The target is a protein from Rhodobacterales that contains a response regulator receiver domain, a fold best known from bacterial two-component signaling. The binder is a nanobody, whose residues are numbered here sequentially rather than by an antibody scheme.

Target sequence: MIRLLHVEDDLDILEITLMALGISGEFEIKQCSSPEDALREVEQFGPDVLLLDLMMPGMSGDILLGKLRTIPSLATTTAIFMTARAQPHEIEALISKGAKDVIVKPFDALTLGDQVKAIFERA

Starting nanobody: QVQLVESGGSLVQPGGSLRLSCAASGRAAFILSTGWFRQAPGKEREFVAAIRFVRGRINYADSAKGRFTLSRDNTKNTVYLQMNSLKPDDTAVYYCAAQTTLASLREPEEYAYWGQGTQVTVSS

A model of the two together, with the target as the first chain:
Amino acid sequence: MIRLLHVEDDLDILEITLMALGISGEFEIKQCSSPEDALREVEQFGPDVLLLDLMMPGMSGDILLGKLRTIPSLATTTAIFMTARAQPHEIEALISKGAKDVIVKPFDALTLGDQVKAIFERA
Amino acid sequence: QVQLVESGGSLVQPGGSLRLSCAASGRAAFILSTGWFRQAPGKEREFVAAIRFVRGRINYADSAKGRFTLSRDNTKNTVYLQMNSLKPDDTAVYYCAAQTTLASLREPEEYAYWGQGTQVTVSS
């Protein structure tokens, strides 16, 4: 069971992501609708994967990741950004900020779970 | 894989009614939206109506508003298009289509899965 923390402010995306990741039964999913909630709850959840929306009001996902990395138990936790911004240099910048990979929106509900699992399992 | 099968197409007189069905099978639990499109001979495929399953948002083409009603039976993976006050201009092959991505409802190129179509003919 892969413990996944999903941070996303859009209620439709939250609901769709929960459904898409839940069907396989491979994930234990915690969702936060704001970066502040994520910072408050992350340590007690103990995620294996951080799935972070990039564009959020108040605090972007890349800034949130920087704050999360200051928590010792999360220093190397797999981080994945979800973004509509797909230019190669934008993706490279996100990788340099500590993400293992990026999922470009719109994502396919059929393949999201396999995509996350493949990223997590990649050496 | 998602499979879609339309049914209910028929010959009907002007002013009449029909109910079309779109039954989904295979990996239907992953469907996020179902739409109806139609194509008359010699014309481009055009949007009729669609439902986004998240929050049940329904969108109708102007030509369908007030005459057509789209509904969903969650327990049967089936979407219905109730068509009332039918006109000769409604004559077309009606296709159902499905999305597994969160995308625009009105654009046929945003739908990855299509049924084979069902013929609706409105003639006296």
């Amino acid at each position: 069971m892969i413990r996944l923390l999903h941070v996303e402010d859009d209620l439709d995306i939250l609901e769709i992501t929960l459904m898409a990741l839940g069907i396989s039964g491979e994930f234990e999913i915690k969702q936060c609708s704001s970066p502040e909630d994520a910072l408050r709850e992350v340590e007690q959840f103990g995620p294996d994967v951080l799935l972070l929306d990039l564009m959020m009001p108040g605090m972007s996902g890349d800034i949130l990741l920087g704050k999360l990395r200051t928590i010792p138990s999360l220093a190397t936790t797999t981080a994945i950004f979800m973004t509509a911004r797909a230019q190669p240099h934008e993706i490279e910048a996100l990788i340099s900020k500590g993400a293992k990979d990026v999922i470009v929106k719109p994502f396919d509900a059929l393949t999201l779970g396999d995509q996350v699992k493949a990223i997590f399992e990649r050496a | 894989q998602v499979q879609l099968v339309e049914s209910g197409g028929s010959l009907v007189q002007p002013g009449g009614s029909l109910r079309l069905s779109c039954a989904a099978s295979g990996r239907a639990a992953f469907i996020l939206s179902t739409g109806w499109f139609r194509q008359a001979p010699g014309k481009e495929r055009e949007f009729v109506a669609a439902i986004r399953f998240v929050r049940g948002r329904i969108n109708y083409a102007d030509s369908a508003k007030g005459r057509f009603t789209l509904s969903r039976d969650n327990t049967k993976n089936t979407v219905y298009l109730q068509m009332n006050s039918l006109k000769p201009d409604d004559t077309a092959v009606y296709y159902c289509a499905a999305q597994t991505t969160l995308a625009s409802l009105r654009e046929p190129e945003e739908y990855a899965y299509w049924g084979q179509g069902t013929q609706v003919t409105v003639s006296s």

The site has two parts. A helix of the target presents Leu11, Asp12, Glu15, Ile16, Met19, Ala20 and Ile23, running from a partly acidic end to a hydrophobic one. Beside it, a loop carrying Pro106, Phe107 and Asp108 leads into another helix at Ala109 and Leu110.

In the starting complex, CDR1 of the nanobody lays Arg27, Phe30 and Leu32 on the hydrophobic surface. CDR2 brings Val54 and Arg55 to the acidic end, and CDR3 places Thr100 and Thr101 near the target's Asp108 and Leu102 against its Ile16. All structures and effects on binding described here come from calculation, not from experiment. Each mutant is made from, and compared with, the best design so far, called the baseline.

The first mutant, T101N, is predicted to bind much more tightly and becomes the baseline. The nanobody's Thr101 packs against Phe107 and Asp108 of the target, whereas Asn101 only grazes these residues and Pro106. A polar side chain without a β-branch may sit more easily beside this loop, but the lighter contacts do not themselves explain so large a gain.

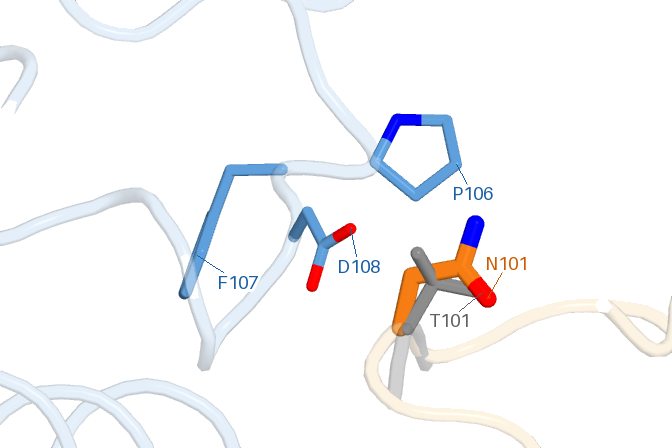
The T101N change beside target Pro106, Phe107 and Asp108, with the old side chain in gray, the new one in orange and target residues in blue. Each close-up shows one of several predicted models, with close polar atoms joined by dashes; some don't hold up in repeat predictions, and the text doesn't count them.

With F30I and Y113M together, predicted affinity decreases sharply. In the baseline, the ring of Phe30 spans the target's Ala20, Ile23, Ala109 and Leu110, while Tyr113 merely brushes Leu110. The mutant cannot be placed reliably on the target, so its contacts are unknown. Isoleucine is hydrophobic but lacks the reach and flat face of phenylalanine, which makes F30I the likelier cause, although the two changes are not separated.

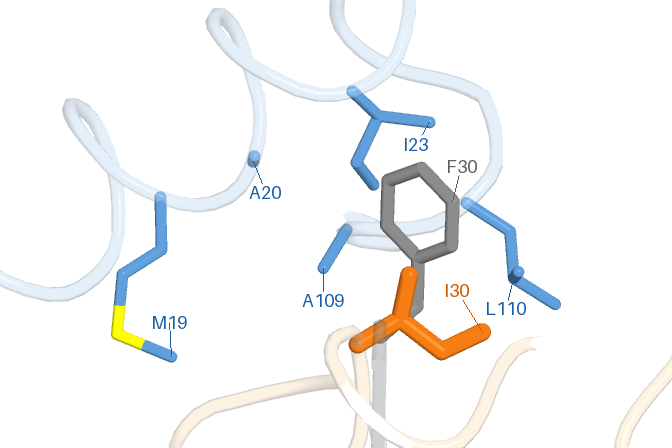
The F30I change, with target Met19, Ala20, Ile23, Ala109 and Leu110.

The combination of F30V, R55D and T100I is strongly disfavored by the calculation, which finds no dependable binding mode. Each change has a plausible cost. Valine covers less surface than the ring it replaces. Arg55 forms salt bridges with the target's Asp12 and Glu15, and aspartate would bring a like charge toward them. Thr100 hydrogen-bonds to the target's Asp108, pairs backbone to backbone with Ala109 and packs against Leu110; isoleucine keeps the β-branch but has no hydroxyl.

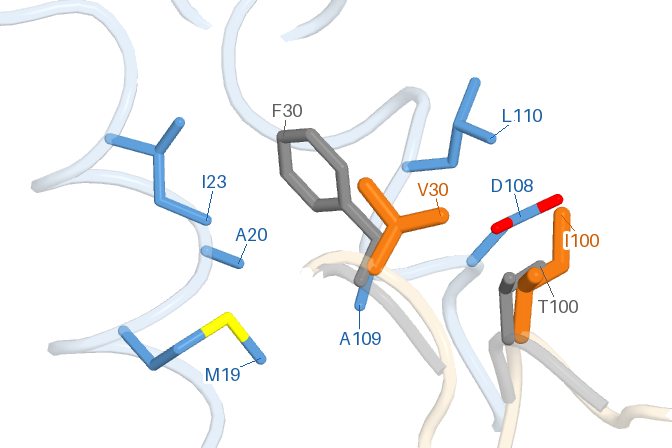
F30V and T100I laid onto the baseline pose, near target Ile23, Asp108, Ala109 and Leu110.

A related mutant, carrying F30V, T100I and Y113I, is also predicted to impair binding severely. Arg55 is intact this time, yet the orientation of the nanobody remains uncertain, so the charge reversal is not required for such a loss. The shared changes at 30 and 100 are the natural suspects, since both alter close contacts around the target's Ala109 and Leu110, but the peripheral Tyr113 may also contribute.

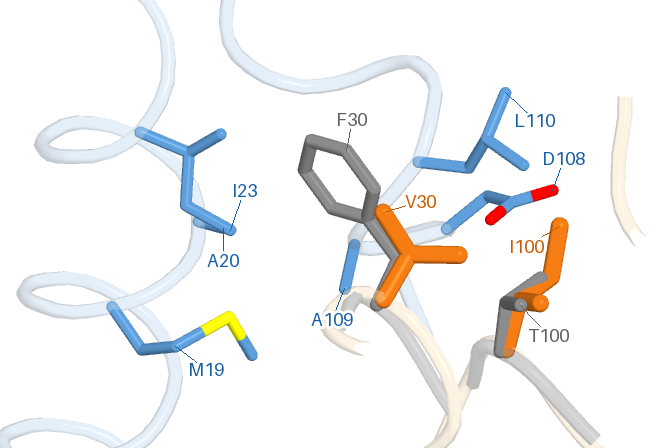
F30V and T100I from the mutant containing Y113I, superimposed on the baseline pose beside target Ala20, Ile23, Asp108 and Leu110.

Combining V54L, T100N and N101M is predicted to destabilize the complex greatly, and no trustworthy arrangement emerges. In the baseline, Val54 rests on the target's Asp12 and Ile16, while Thr100 and Asn101 lie along the segment around its Asp108. Asparagine at 100 can still form hydrogen bonds, but with a different geometry from threonine, and methionine puts a long nonpolar chain at 101. The effect cannot be assigned to any one change.

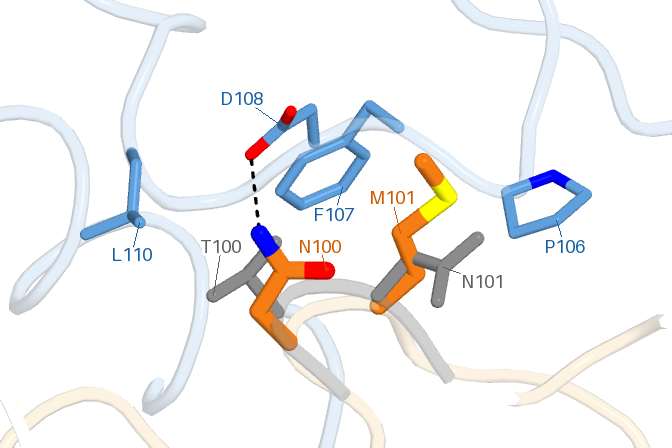
T100N and N101M alongside target Pro106, Phe107, Asp108 and Leu110.

Predicted affinity increases when A29L, S33G and V54L are made together, and all three enter the baseline. Leu54 keeps the contacts of valine with the target's Asp12 and Ile16 and extends to Glu15. Leu29, like the alanine before it, only skims Met19 and Ile23, and neither serine nor glycine at 33 touches the target consistently. The longer reach at 54 is the most visible difference, though not an isolated one. Its presence here also suggests that the previous loss arose in CDR3.

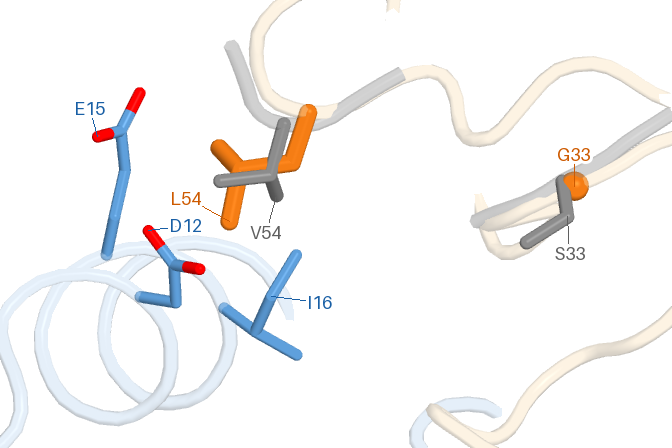
V54L and S33G, shown with target Asp12, Glu15 and Ile16.

The mutant with L54V and L102M is predicted to bind far more weakly, and its position on the target is unresolved. Both baseline leucines press on the target's Ile16. Returning to valine may give up the contact with Glu15, but earlier designs form a well-defined complex with Val54. Suspicion therefore falls more on Met102, whose flexible, unbranched chain may fit Ile16 less snugly.

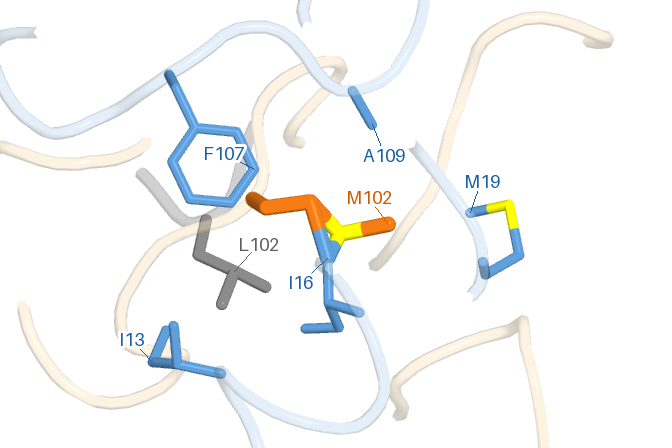
The L102M change among target Ile13, Ile16, Met19, Phe107 and Ala109.

The pair L29I and E110R is predicted to improve binding, and both changes are carried forward. Where Leu29 makes glancing contact with the target's Met19 and Ile23, Ile29 packs properly against Ile23, perhaps because its branch lies closer to the backbone. The nanobody's position 110 has no persistent contact as either glutamate or arginine. Added positive charge could still help at a distance against an acidic target, so the credit remains shared.

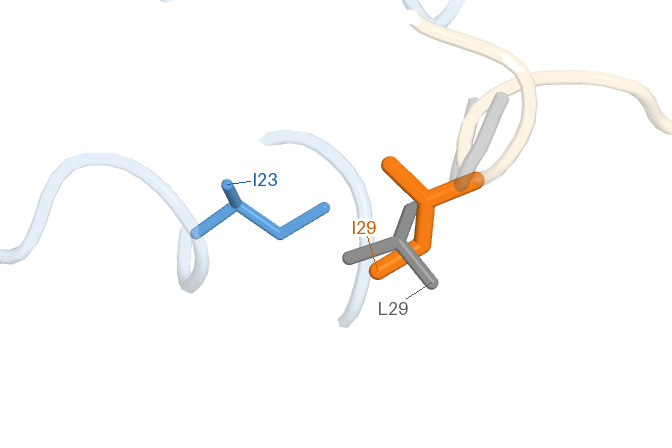
The L29I change next to target Ile23.

On its own, T100H causes a steep fall in predicted affinity, leaving no credible model of the complex. This mutant isolates the position. Threonine fits a hydrogen bond to the target's Asp108 and packing against Leu110 into a small space, while its main chain bonds to Ala109. A bulky imidazole probably cannot preserve that close approach. The need for a compact hydroxyl-bearing residue would also fit the mutants containing Ile100 and Asn100.

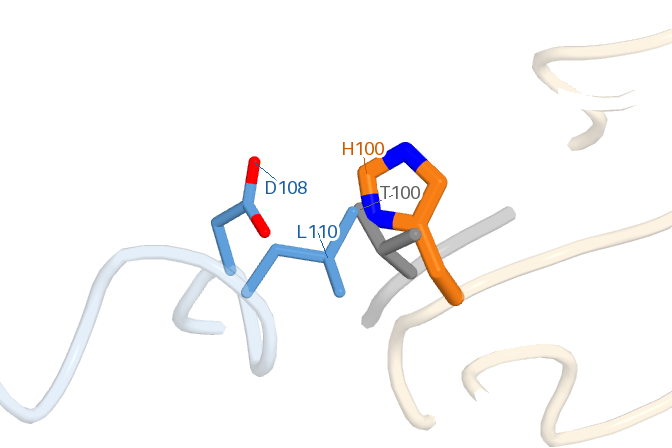
The T100H change, with target Asp108 and Leu110.

R57Y leaves predicted affinity essentially unchanged and is not adopted. Neither arginine nor tyrosine at this CDR2 position makes a lasting contact with the target, which may be why such different side chains are tolerated. Elsewhere, the nanobody's Gln1 comes to rest on the target's Leu110, with no evident net benefit.

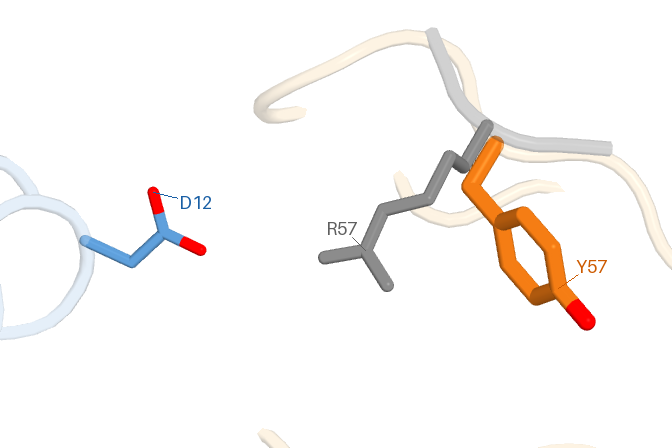
The R57Y change, shown with target Asp12.

The single change R27I is predicted to impair binding substantially. Both the old and the new side chain pack against the target's Leu110, so the contacts offer no explanation. Arginine may contribute through its charge, its length or its effect on the shape of CDR1. Evidently a hydrophobic neighbor does not guarantee that a more hydrophobic residue will be favored.

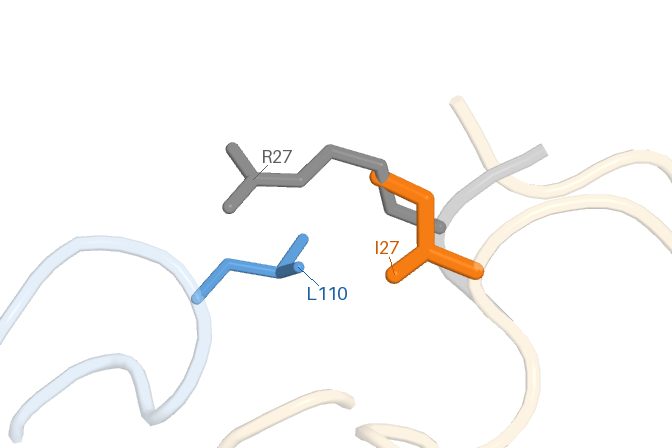
The R27I change beside target Leu110.

The calculation disfavors the mutant combining I29A, F30Y and L32I, though the loss is not severe. Ala29 gives up firm packing on the target's Ile23 and only brushes it and Met19. Phe30 in this baseline covers Met19, Ala20, Ile23, Ala109 and Leu110, but Tyr30 no longer packs on Met19 or Ala20, possibly because its hydroxyl is poorly suited to that nonpolar surface. Ile32 meets Ile16 as leucine does. Reduced coverage of the target helix by residues 29 and 30 is a reasonable reading.

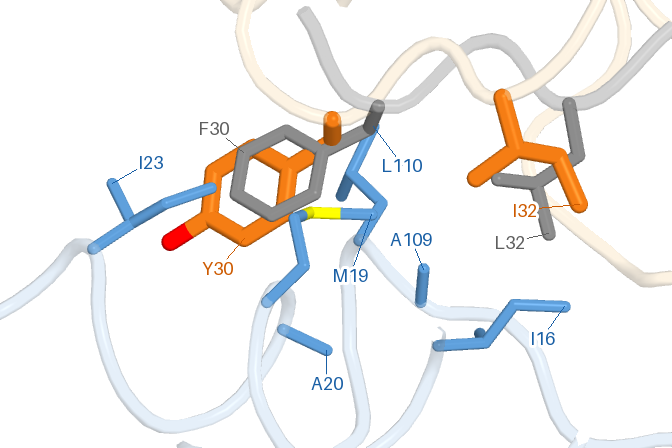
F30Y and L32I facing target Ile16, Met19, Ala20, Ile23, Ala109 and Leu110.

Together, L32E and L54G are predicted to destabilize the complex markedly, and the nanobody has no well-supported placement. Both changes remove a leucine from the target's Ile16. Glutamate would put a charge against that hydrophobic side chain, and glycine leaves nothing to cover it or to reach Asp12 and Glu15. Either could account for the result.

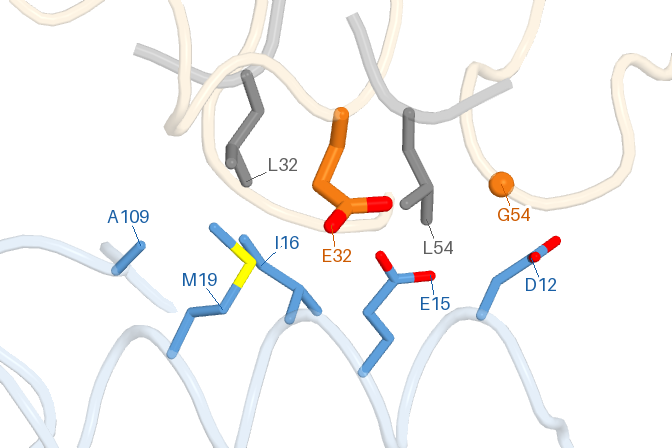
L54G and L32E, with target Asp12, Glu15, Ile16, Met19 and Ala109.

A mutant bearing L102V and Y113D is likewise predicted to bind much more weakly, with no clear bound geometry. Valine may be too short to replace Leu102 against the target's Ile16, and aspartate exchanges an aromatic ring at the edge of Leu110 for a negative charge. Along with the Met102 mutant, this hints that leucine's particular shape matters, although neither tests position 102 alone.

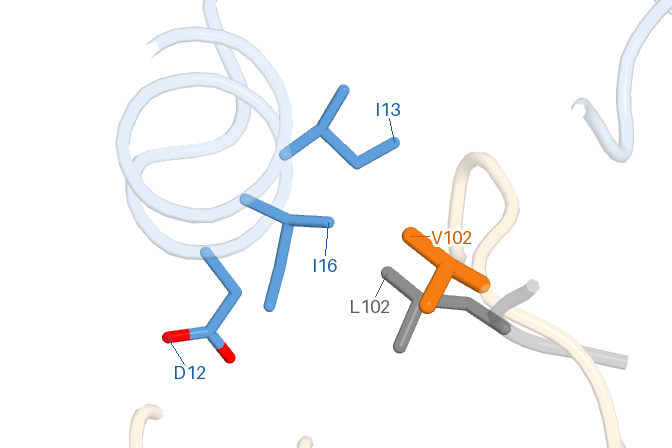
The L102V change near target Asp12, Ile13 and Ile16.

N101T with E109A is about neutral for predicted binding, and the baseline stays as it is. Asn101, which by now packs against the target's Pro106, gives way to a threonine that packs against Asp108. The nanobody's residue 109 has no regular contact before or after. Given the large effect of T101N earlier, either the advantage of asparagine depends on the surrounding sequence or E109A offsets its loss.

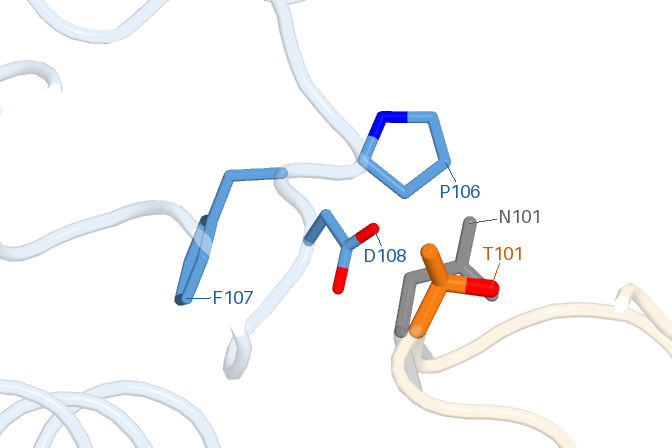
The N101T change beside target Pro106, Phe107 and Asp108.

L32I combined with N101L is heavily disfavored by the calculation, and the complex is no longer well defined. Ile32 maintains the contact with the target's Ile16 in an earlier mutant, so leucine in place of Asn101, beside the target's Pro106, is the likelier culprit. Both mutants with a large nonpolar residue at 101, methionine or leucine, fare poorly, whereas the small polar threonine and asparagine are accommodated.

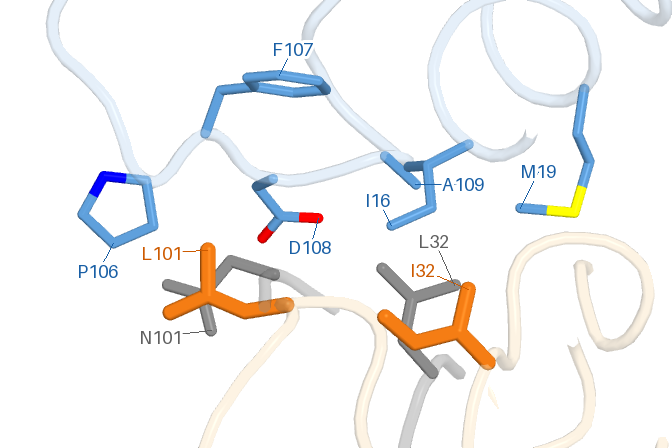
N101L and L32I, with target Ile16, Met19, Pro106, Phe107, Asp108 and Ala109.

With I29D and R55M, predicted affinity decreases greatly, and no convincing binding mode remains. Aspartate puts a charge where Ile29 packs against the target's Ile23. Methionine retains much of the length of Arg55 but cannot form its salt bridges with Asp12 and Glu15. Each change mismatches the local chemistry, and their shares of the loss are unknown.

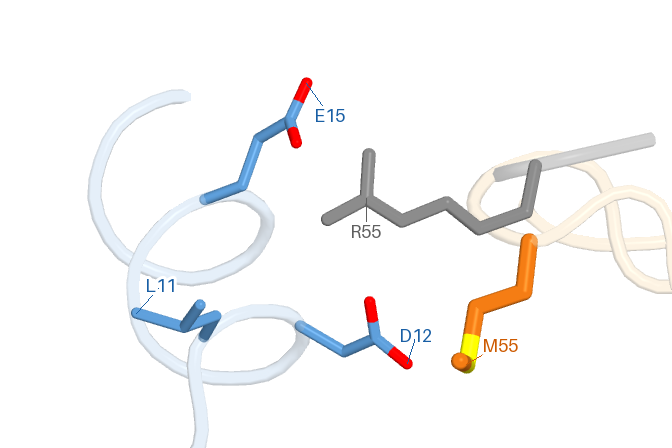
The R55M change near target Leu11, Asp12 and Glu15.

The best design overall is the baseline established by L29I and E110R. It differs from the starting nanobody by A29I, S33G, V54L, T101N and E110R, is predicted to bind much more tightly, and has a confidently modeled interface.

Final nanobody: QVQLVESGGSLVQPGGSLRLSCAASGRAIFILGTGWFRQAPGKEREFVAAIRFLRGRINYADSAKGRFTLSRDNTKNTVYLQMNSLKPDDTAVYYCAAQTNLASLREPERYAYWGQGTQVTVSS

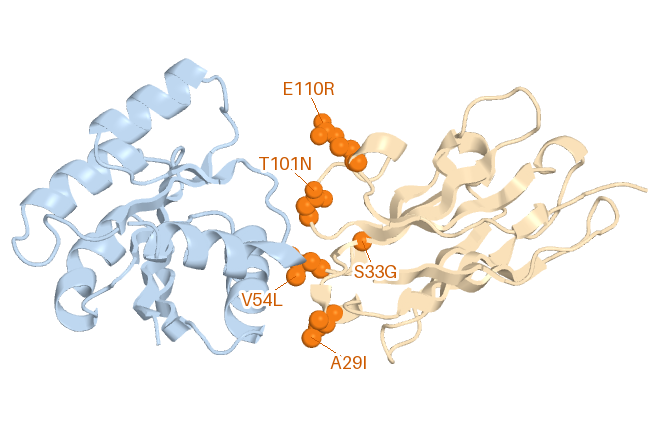
The whole final complex, with the target in pale blue, the nanobody in pale orange and side chains that differ from the start as orange spheres.

Against this target, the predictions favor closely fitted hydrophobic side chains in the center of the site, with specific polar partners on either side. The nanobody's Phe30 bridges the two target helices, Ile29 adds packing on Ile23, and leucines at 32, 54 and 102 surround Ile16. On one side, Arg55 supplies a positive charge for the target's Asp12 and Glu15. On the other, the compact Thr100 hydrogen-bonds to Asp108 and the backbone of Ala109, a small polar residue at 101 lies along the loop, and Arg27 rests on Leu110.

The clearest changes to avoid, because each was tested alone, are histidine at 100 and isoleucine at 27. Mutants with several changes argue more tentatively against replacing Phe30 or Leu102, removing the positive charge at 55, putting a large hydrophobic residue at 101, or placing acidic residues against the target's Ile16 and Ile23.